# Pairing a minibinder with the strands of SufD

A phenylalanine projects from a β-strand of SufD, offering an aromatic surface at a site where strands lie beside a helix. The target is an iron-sulfur cluster assembly protein from Enterobacterales, and its partner here is a 64-residue minibinder.

Target sequence: MIGRDARVKSDSFLLGAGLTRHNTSAQLNGEGSNLAINSLILPIGKEVCDTRTYLEHNKGFCESRQLHKTVVSDRAKAVFNGMIKVAKHAIKTDGQMTNHNLLLGNVAEVDTKPQLEIYADDVKCSHGATVGRIDQEQIFYLQSRGISRHDAQQMIIFAFAAELTEGIKDDAIREQVLVQITRRLPREAA

Starting binder: MYITPDIKIKHDPNADPKYYEPLYFNVIDDPKTGLKEIKLYLYLGKKKYEFDKKTGEFILIEEN

Modelled complex:
């Protein structure tokens, strides 16, 4: 008999509208729980997407993983605020939050604020955010392999955006999500 | 949205109704019950659709 702890994975794909605000709150209230929260946020045009997460580790021996990726195009703006709170007696907490933001074009904007409030000892918690543009050395590498600049950019943008779909176990759902992501990503260089 | 007594999750995908409603998907995998239930939702305006894997179509399930 193989026993198991509570395990939940939640993936969100925010293929925005003119203005969106998405709040996610979660609580780990049973020992040994495992939670993954992932999001991909793709504002285009003049869209504004404000995303907020709040996660409480309230019992010990829990694991959480968060991956939040944003691709901001045109004149769009994305705001990310993430908080992980670890309660005083939530020992052996293992929590990681990663926020990667890719800016396309010169007027797209990102504002990101990942935060931790750790009240327990003996925890492994980390958070990080990056805001960047397409790495020109990656472009040059692909061009040296005979790939046009345009195709190299598209490959890099798609790989960045599609990373979250790799964890979707259902083929039909994964393919439909990829279709919707592809519809939002620029086919021209940013 | 609550998943289990041990793990509670709530998503609020449209906290400002004065503008266009969000268009987004949610995918959830919960192996605790012994059933893997993976659901994909599409929100378009005030309507919520669920992806029907048998037909390949989004079926309206809720209007907010």
């Amino acid at each position: 008999m193989i026993g198991r702890d509570a395990r939940v994975k939640s993936d969100s794909f925010l293929l925005g509208a003119g203005l969106t605000r998405h709040n996610t709150s979660a609580q780990l209230n049973g020992e040994g729980s495992n939670l993954a929260i992932n999001s991909l946020i793709l504002p285009i045009g003049k869209e504004v997407c404000d995303t907020r997460t709040y996660l409480e580790h309230n019992k010990g021996f829990c694991e959480s993983r968060q991956l939040h990726k944003t691709v901001v195009s045109d004149r769009a703006k994305a705001v990310f605020n993430g908080m992980i709170k670890v309660a005083k007696h939530a020992i052996k907490t293992d929590g990681q939050m990663t926020n990667h933001n890719l800016l396309l074009g010169n007027v797209a904007e990102v504002d990101t604020k990942p935060q931790l409030e750790i009240y327990a000892d003996d925890v492994k918690c980390s958070h990080g955010a990056t805001v960047g543009r397409i790495d020109q050395e990656q472009i040059f590498y692909l061009q040296s392999r005979g790939i046009s600049r345009h195709d190299a950019q598209q490959m890099i943008i798609f790989a960045f955006a599609a990373e979250l779909t790799e964890g979707i176990k259902d083929d039909a759902i994964r393919e439909q999500v990829l279709v919707q992501i592809t519809r939002r990503l620029p086919r021209e260089a940013a | 949205m609550y998943i289990t007594p041990d793990i509670k999750i709530k998503h609020d995908p449209n906290a400002d109704p004065k503008y266009y409603e969000p268009l987004y998907f949610n995918v959830i995998d919960d192996p605790k019950t012994g059933l893997k239930e993976i659901k994909l939702y599409l929100y378009l305006g005030k309507k919520k659709y669920e992806f029907d894997k048998k037909t390949g179509e989004f079926i309206l399930i809720e209007e907010n």

Every structure and every effect on binding below is computed, not measured.

At the start, the binder's first strand and the loop before it form backbone hydrogen bonds along the target from Asn23 to Gly30. Its second strand rests on that phenylalanine, target Phe13, and its neighbors, while later strands cover the helix around target Ile173. A script makes each mutant from the best design so far, the incumbent.

Mutant 1. Which binds more strongly, the incumbent or a version with Ile9Leu, Lys10Thr and Phe25Asn? Prediction: the incumbent. There, binder Ile9 touches target Leu35, binder Lys10 pairs its backbone with target Ser25, and binder Phe25 meets target Phe13. The mutant cannot be placed reliably, so its contacts are unknown. Trading an aromatic ring for a polar amide may cost hydrophobic contact.

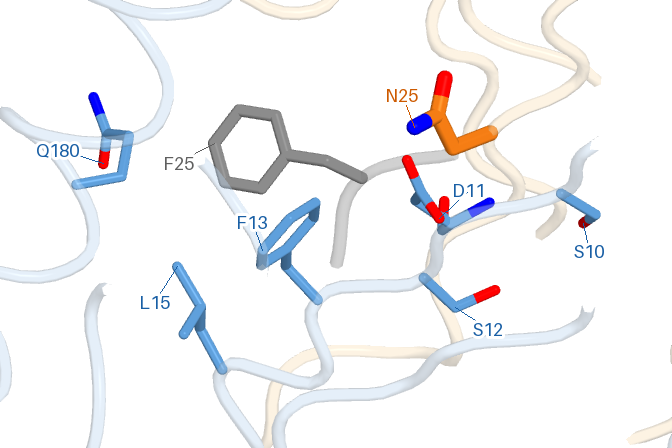
Phe25Asn overlaid on the incumbent's pose, with the old side chain in gray, the new one in orange and target residues including Asp11, Phe13 and Leu15 in blue. Only one of the repeated predictions is pictured each time, with dashes for its possible hydrogen bonds; the description keeps to bonds found in a majority of the models.

Mutant 2. Does binding rise after Lys8Trp, His11Leu and Phe51Leu? Prediction: no, it falls. In the incumbent, binder Lys8 pairs with target Gln27, binder His11 hydrogen-bonds to target Ser10 and Thr24, and binder Phe51 lies against target Ala172 and Gln176. No dependable complex emerges for the mutant. Leucine supplies neither histidine's polar atoms nor phenylalanine's broad face, and either loss could matter.

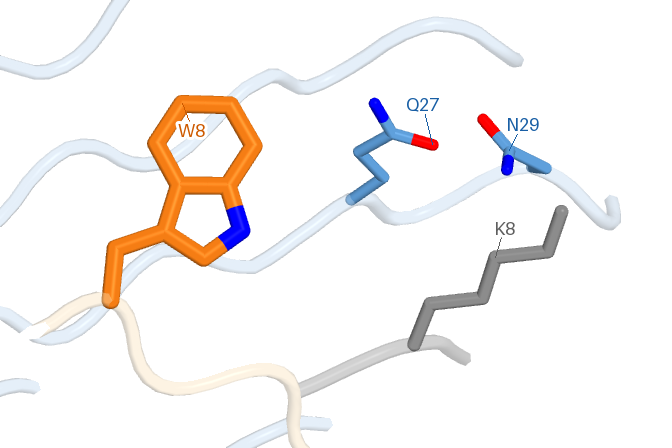
Lys8Trp overlaid on the incumbent's pose, beside target Gln27 and Asn29.

Mutant 3. Are Tyr19Leu, Tyr20Phe and Leu40Ile likely to reinforce the interaction? Prediction: no, they likely undermine it. Beforehand, binder Tyr19 has no consistent partner, binder Tyr20 touches target Ala17, and binder Leu40 nestles against target Ile173, Gln176 and Val177. Isoleucine branches closer to the backbone and might fit that helix less well, but the mutant's placement is too uncertain to tell.

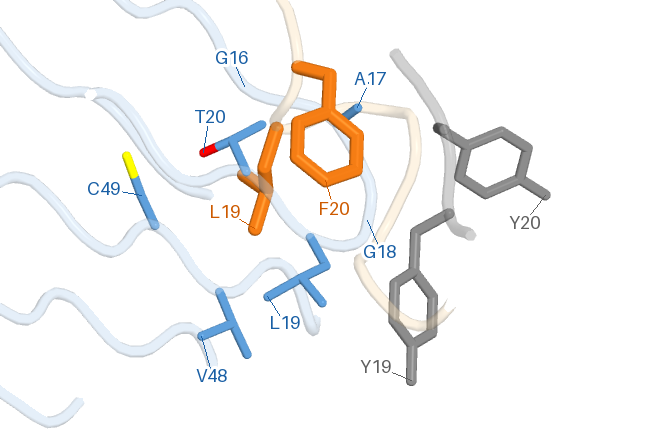
Tyr20Phe and Tyr19Leu overlaid on the incumbent's pose, near target Gly16, Ala17 and Thr20.

Mutant 4. If Leu23Ala, Phe25Lys and Asn26Leu were the only differences, would binding stay the same? Prediction: no, it would decrease. On the binder's second strand, Leu23 and Phe25 originally cover target Leu15 and Phe13, while binder Asn26 grazes target Ser10 and Asp11. The mutant has no trustworthy pose. Shrinking one hydrophobic side chain and putting a charge in place of the other plausibly leaves this greasy patch poorly covered.

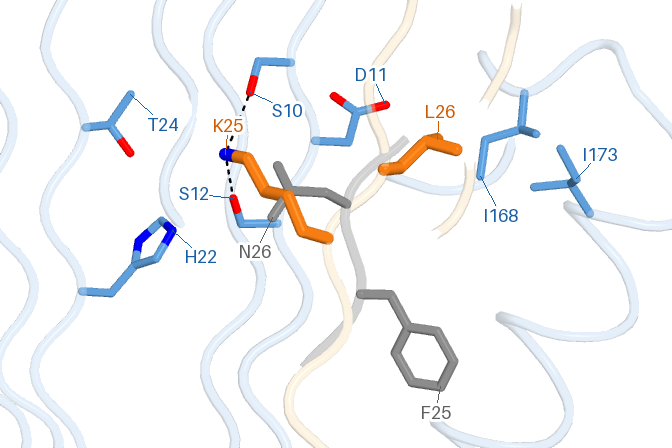
Phe25Lys and Asn26Leu with target Ser10, Asp11, Ile168 and Ile173.

Mutant 5. How does a binder with Ile3Met, Lys36Ala and Leu40Tyr compare with the incumbent? Prediction: it probably underperforms. Binder Ile3 and Lys36 have no stable target contact to lose, so suspicion falls on binder Leu40, where a bulky tyrosine could crowd the target helix. With no convincing arrangement for the mutant, that remains a guess.

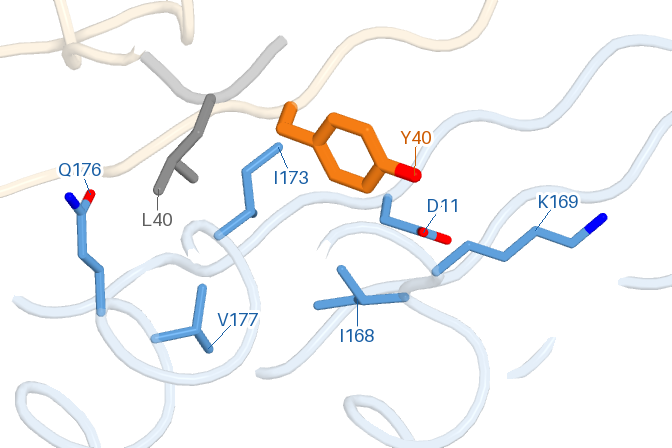
Leu40Tyr with target Ile173, Gln176 and Val177.

Mutant 6. Would swapping in Ile9Glu, Phe25Trp and Phe51Leu be an upgrade? Prediction: no, a downgrade. The new contacts are unresolved, but each mutation carries a possible cost. Glutamate brings charge to a position that touches target Leu35, tryptophan adds bulk by target Phe13, and leucine offers less surface to target Ala172 and Gln176.

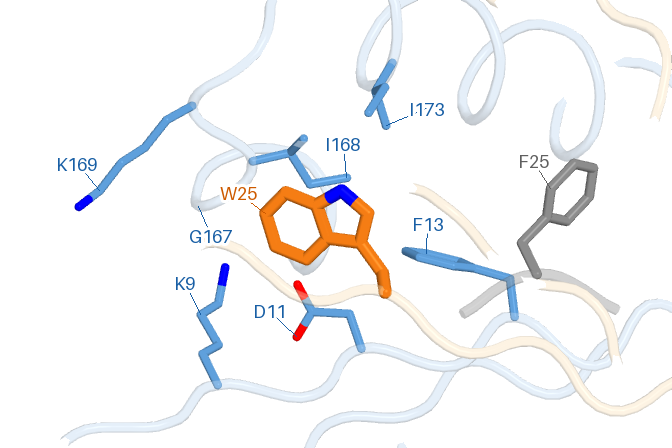
Phe25Trp overlaid on the incumbent's pose, among target Asp11, Phe13, Ile168 and Ile173.

Mutant 7. Rank Asp6Ile, Lys10Arg and Val27Ile together against the incumbent: which binds more strongly? Prediction: the incumbent does. Binder Asp6 makes backbone bonds to target Asn29 and Gly30, as binder Lys10 does to target Ser25, and binder Val27 only brushes target Lys9 through Asp11. Isoleucine may suit the binder's loop less well than aspartate, though the mutant yields no reliable geometry to check.

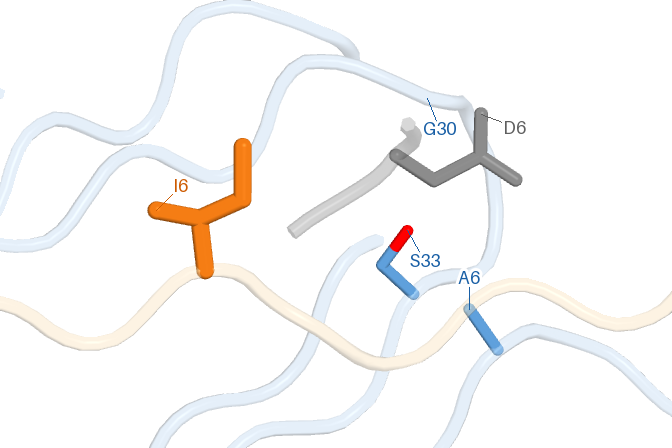
Asp6Ile overlaid on the incumbent's pose, near target Ala6, Gly30 and Ser33.

Mutant 8. Does binding rise with Ile9Leu, Lys10Thr and Asn26Phe? Prediction: no, it drops. The first two mutations alter the strand beside target Leu35 and Ser25, and the third puts a large ring where asparagine skims polar target Ser10 and Asp11. Where this mutant sits is unclear, and the old contacts do not identify a cause.

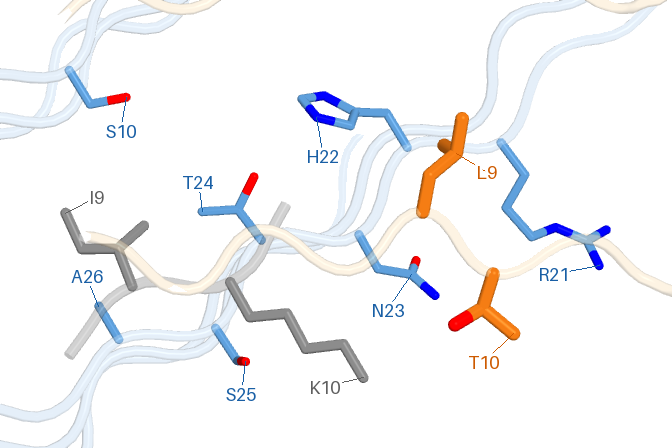
Ile9Leu and Lys10Thr overlaid on the incumbent's pose, along target Thr24, Ser25 and Ala26.

Mutant 9. Is the interaction likely to be reinforced by Asn14Gln, Glu21Lys and Phe25Val? Prediction: yes, and greatly. Binder Val25 gives up the ring's contact with target Phe13, settles against target Ile168 and Ile173, and bonds through its backbone to target Asp11. Binder Leu23 shifts from target Leu15 onto Phe13. Binder Gln14 turns a glancing contact with target Arg21 into packing and a backbone bond, while binder Lys21 just reaches target Phe13, where glutamate had no steady partner. A compact, strand-favoring valine may let the backbones approach, but no mutation is tested alone. All three carry forward in the new incumbent.

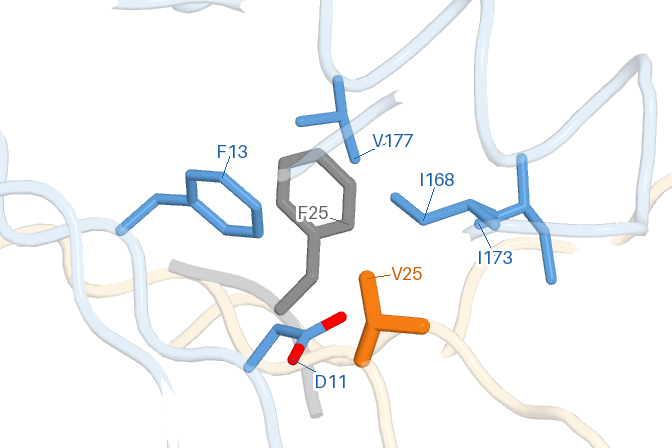
Phe25Val, with the old binder overlaid on the new pose, among target Asp11, Phe13, Ile168 and Ile173.

Mutant 10. With only Ile9Leu, Lys10Ile and Tyr19Asn changed, would binding remain the same? Prediction: yes, about the same. Binder Leu9 presses on target Ser10, Ala26 and Ile37, where the incumbent's isoleucine makes only light contact. Binder Ile10 keeps the backbone bond to target Ser25, and binder Asn19 loosens tyrosine's contact with target Ala17. Gain and loss may cancel, and the incumbent stays.

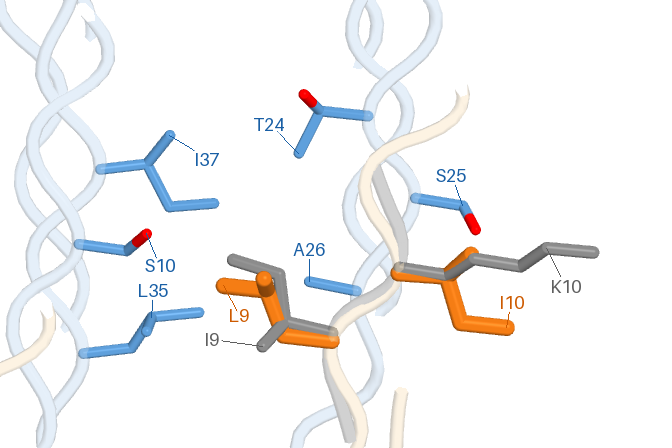
Ile9Leu and Lys10Ile with target Ser10, Ser25, Ala26 and Ile37.

Mutant 11. How do Val25Asn, Pro31Arg and Phe51Val affect the binder? Prediction: it probably underperforms the incumbent by a wide margin. The mutations replace the valine against target Ile168 and Ile173, the proline against target Arg4 and Asp5, and the ring over target Ala172, Ile173 and Gln176. No credible pose remains. Lost hydrophobic cover around the target helix is a reasonable explanation.

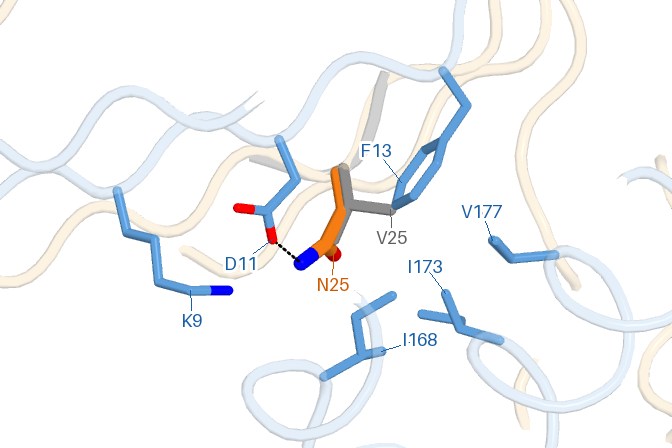
Val25Asn with target Asp11, Phe13, Ile168 and Ile173.

Mutant 12. Suppose Lys8Ile, His11Phe and Tyr24Gly go in: is that an upgrade? Prediction: no, a downgrade. Binder Ile8 still pairs with target Gln27. Binder Phe11 touches target Thr24 but loses histidine's hydrogen bonds to it and to target Ser10, and binder Gly24 forfeits tyrosine's packing on target Ser12 and His22 and its hydrogen bond to the latter. Binder Asp6 also loses its bond to target Gly30, and binder Gln14 its packing on target Arg21. This polar face of the target seems to prefer rings that can hydrogen-bond.

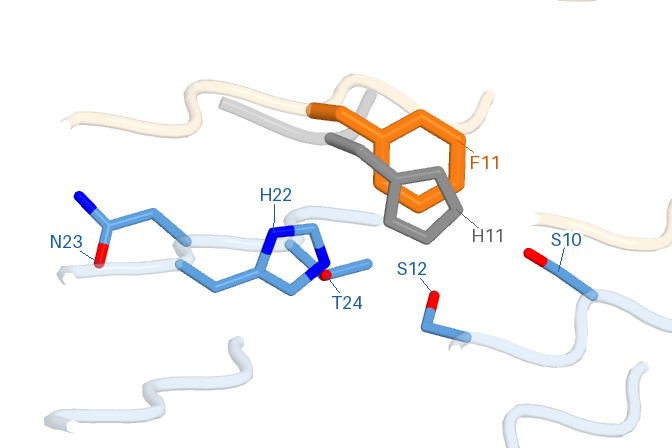
His11Phe with target Ser10, Ser12, His22 and Thr24.

Mutant 13. Which is stronger, the incumbent or a binder carrying Ile3Asn, Ile7Leu and Phe51Ala? Prediction: the incumbent, by far. Its Ile3 touches target Val8, its Ile7 fits among target Ala6, Val8, Leu28, Ser33 and Leu35, and its Phe51 covers the target helix. The mutant cannot be positioned with confidence, perhaps because hydrophobic patches at separate parts of the site are disturbed together.

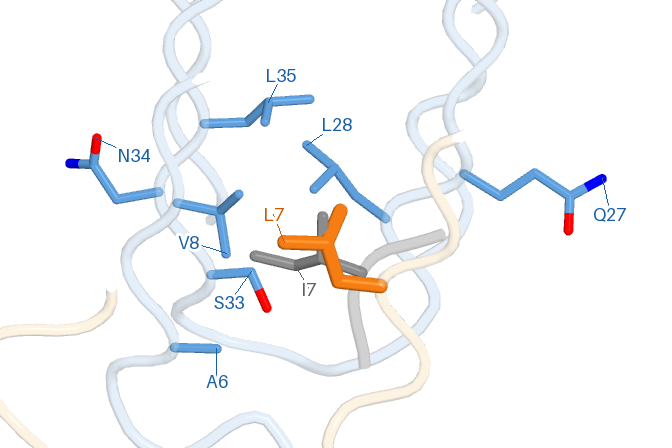
Ile7Leu with target Ala6, Val8, Leu28 and Leu35.

Mutant 14. Does binding rise after Gln14Tyr, Tyr20Pro and Pro22Ala? Prediction: no, it stays roughly flat. Binder Tyr14 loses the backbone bond to target Arg21, and binder Pro20 keeps target Ala17 but releases target Thr20. Binder Ala22, like the proline, only skims target Phe13 and Leu14, yet its neighbors engage target Leu15, binder Lys21 by a backbone bond and binder Leu23 by packing. One strand appears to gain what the other loses, and none of these mutations is kept.

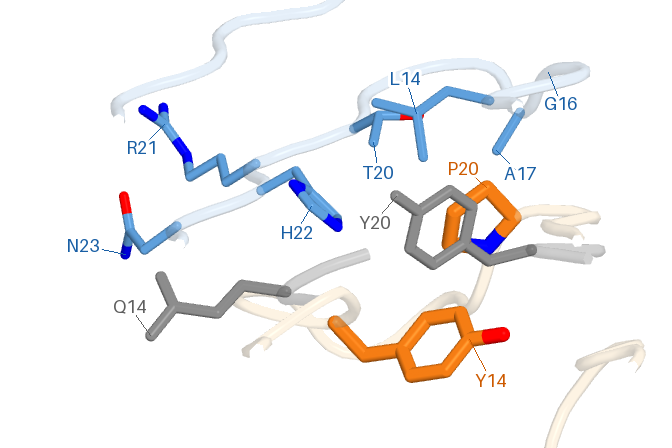
Tyr20Pro and Gln14Tyr with target Ala17, Thr20 and Arg21.

Mutant 15. Are Lys10Ile, Tyr19Asn and Pro22Ala likely to reinforce the interaction? Prediction: yes, likely so. The mutated residues' own contacts explain little: binder Ile10 retains the bond to target Ser25, binder Asn19 eases off target Ala17, and binder Ala22 stays marginal. However, binder Lys21 gains packing and a backbone bond with target Leu15, and binder Ile7 reaches target Arg7, although some packing on target Val8, Thr20 and Val177 is lost. The Leu15 bond appears in both mutants with Pro22Ala, suggesting that removing proline lets the strands pair further, without proving that it causes the improvement. All three mutations are kept.

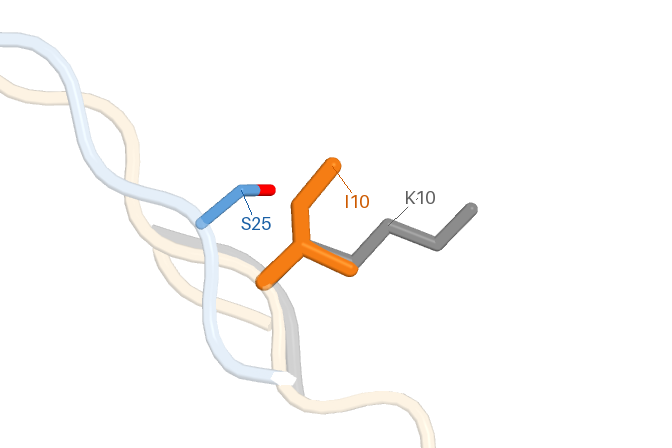
Lys10Ile beside target Ser25.

Mutant 15 is the best design overall, predicted to bind far better than the start. It carries Lys10Ile, Asn14Gln, Tyr19Asn, Glu21Lys, Pro22Ala and Phe25Val.

Final binder: MYITPDIKIIHDPQADPKNYKALYVNVIDDPKTGLKEIKLYLYLGKKKYEFDKKTGEFILIEEN

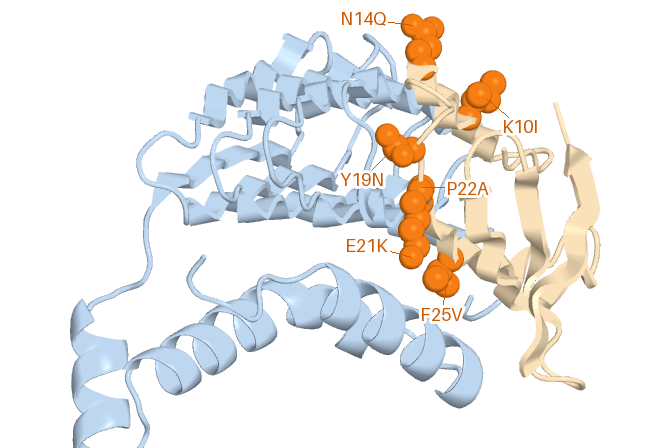
The final complex, with the target in pale blue, the binder in pale orange and side chains that differ from the start as orange spheres.

The predictions favor a binder that pairs its backbone along two target edges: binder residues 6 to 16 against target Gly30 to Leu19, and binder residues 21 to 29 against target Gly16 to Arg7. Side chains can vary where the backbone does the work, as at binder position 10. Elsewhere the favored binder has a compact hydrophobic Val25 against target Ile168 and Ile173, and its Leu23 covers target Phe13 and Leu15. Binder Ile7 fills the patch around target Val8 and Leu28, while binder His11 and Tyr24 offer hydrogen-bonding rings to target Ser10, Thr24 and His22. Binder Ile38, Leu40 and Phe51 cover the helix, beside a salt bridge from binder Lys53 to target Asp170.

Because mutations always arrive in groups, the cautions are inferences. On the binder, the predictions lean against polar or bulky residues at 25, smaller ones at 51, reshaping 7 or 40, stripping the hydrogen-bonding groups from 11 and 24, and a strand-interrupting proline at 22.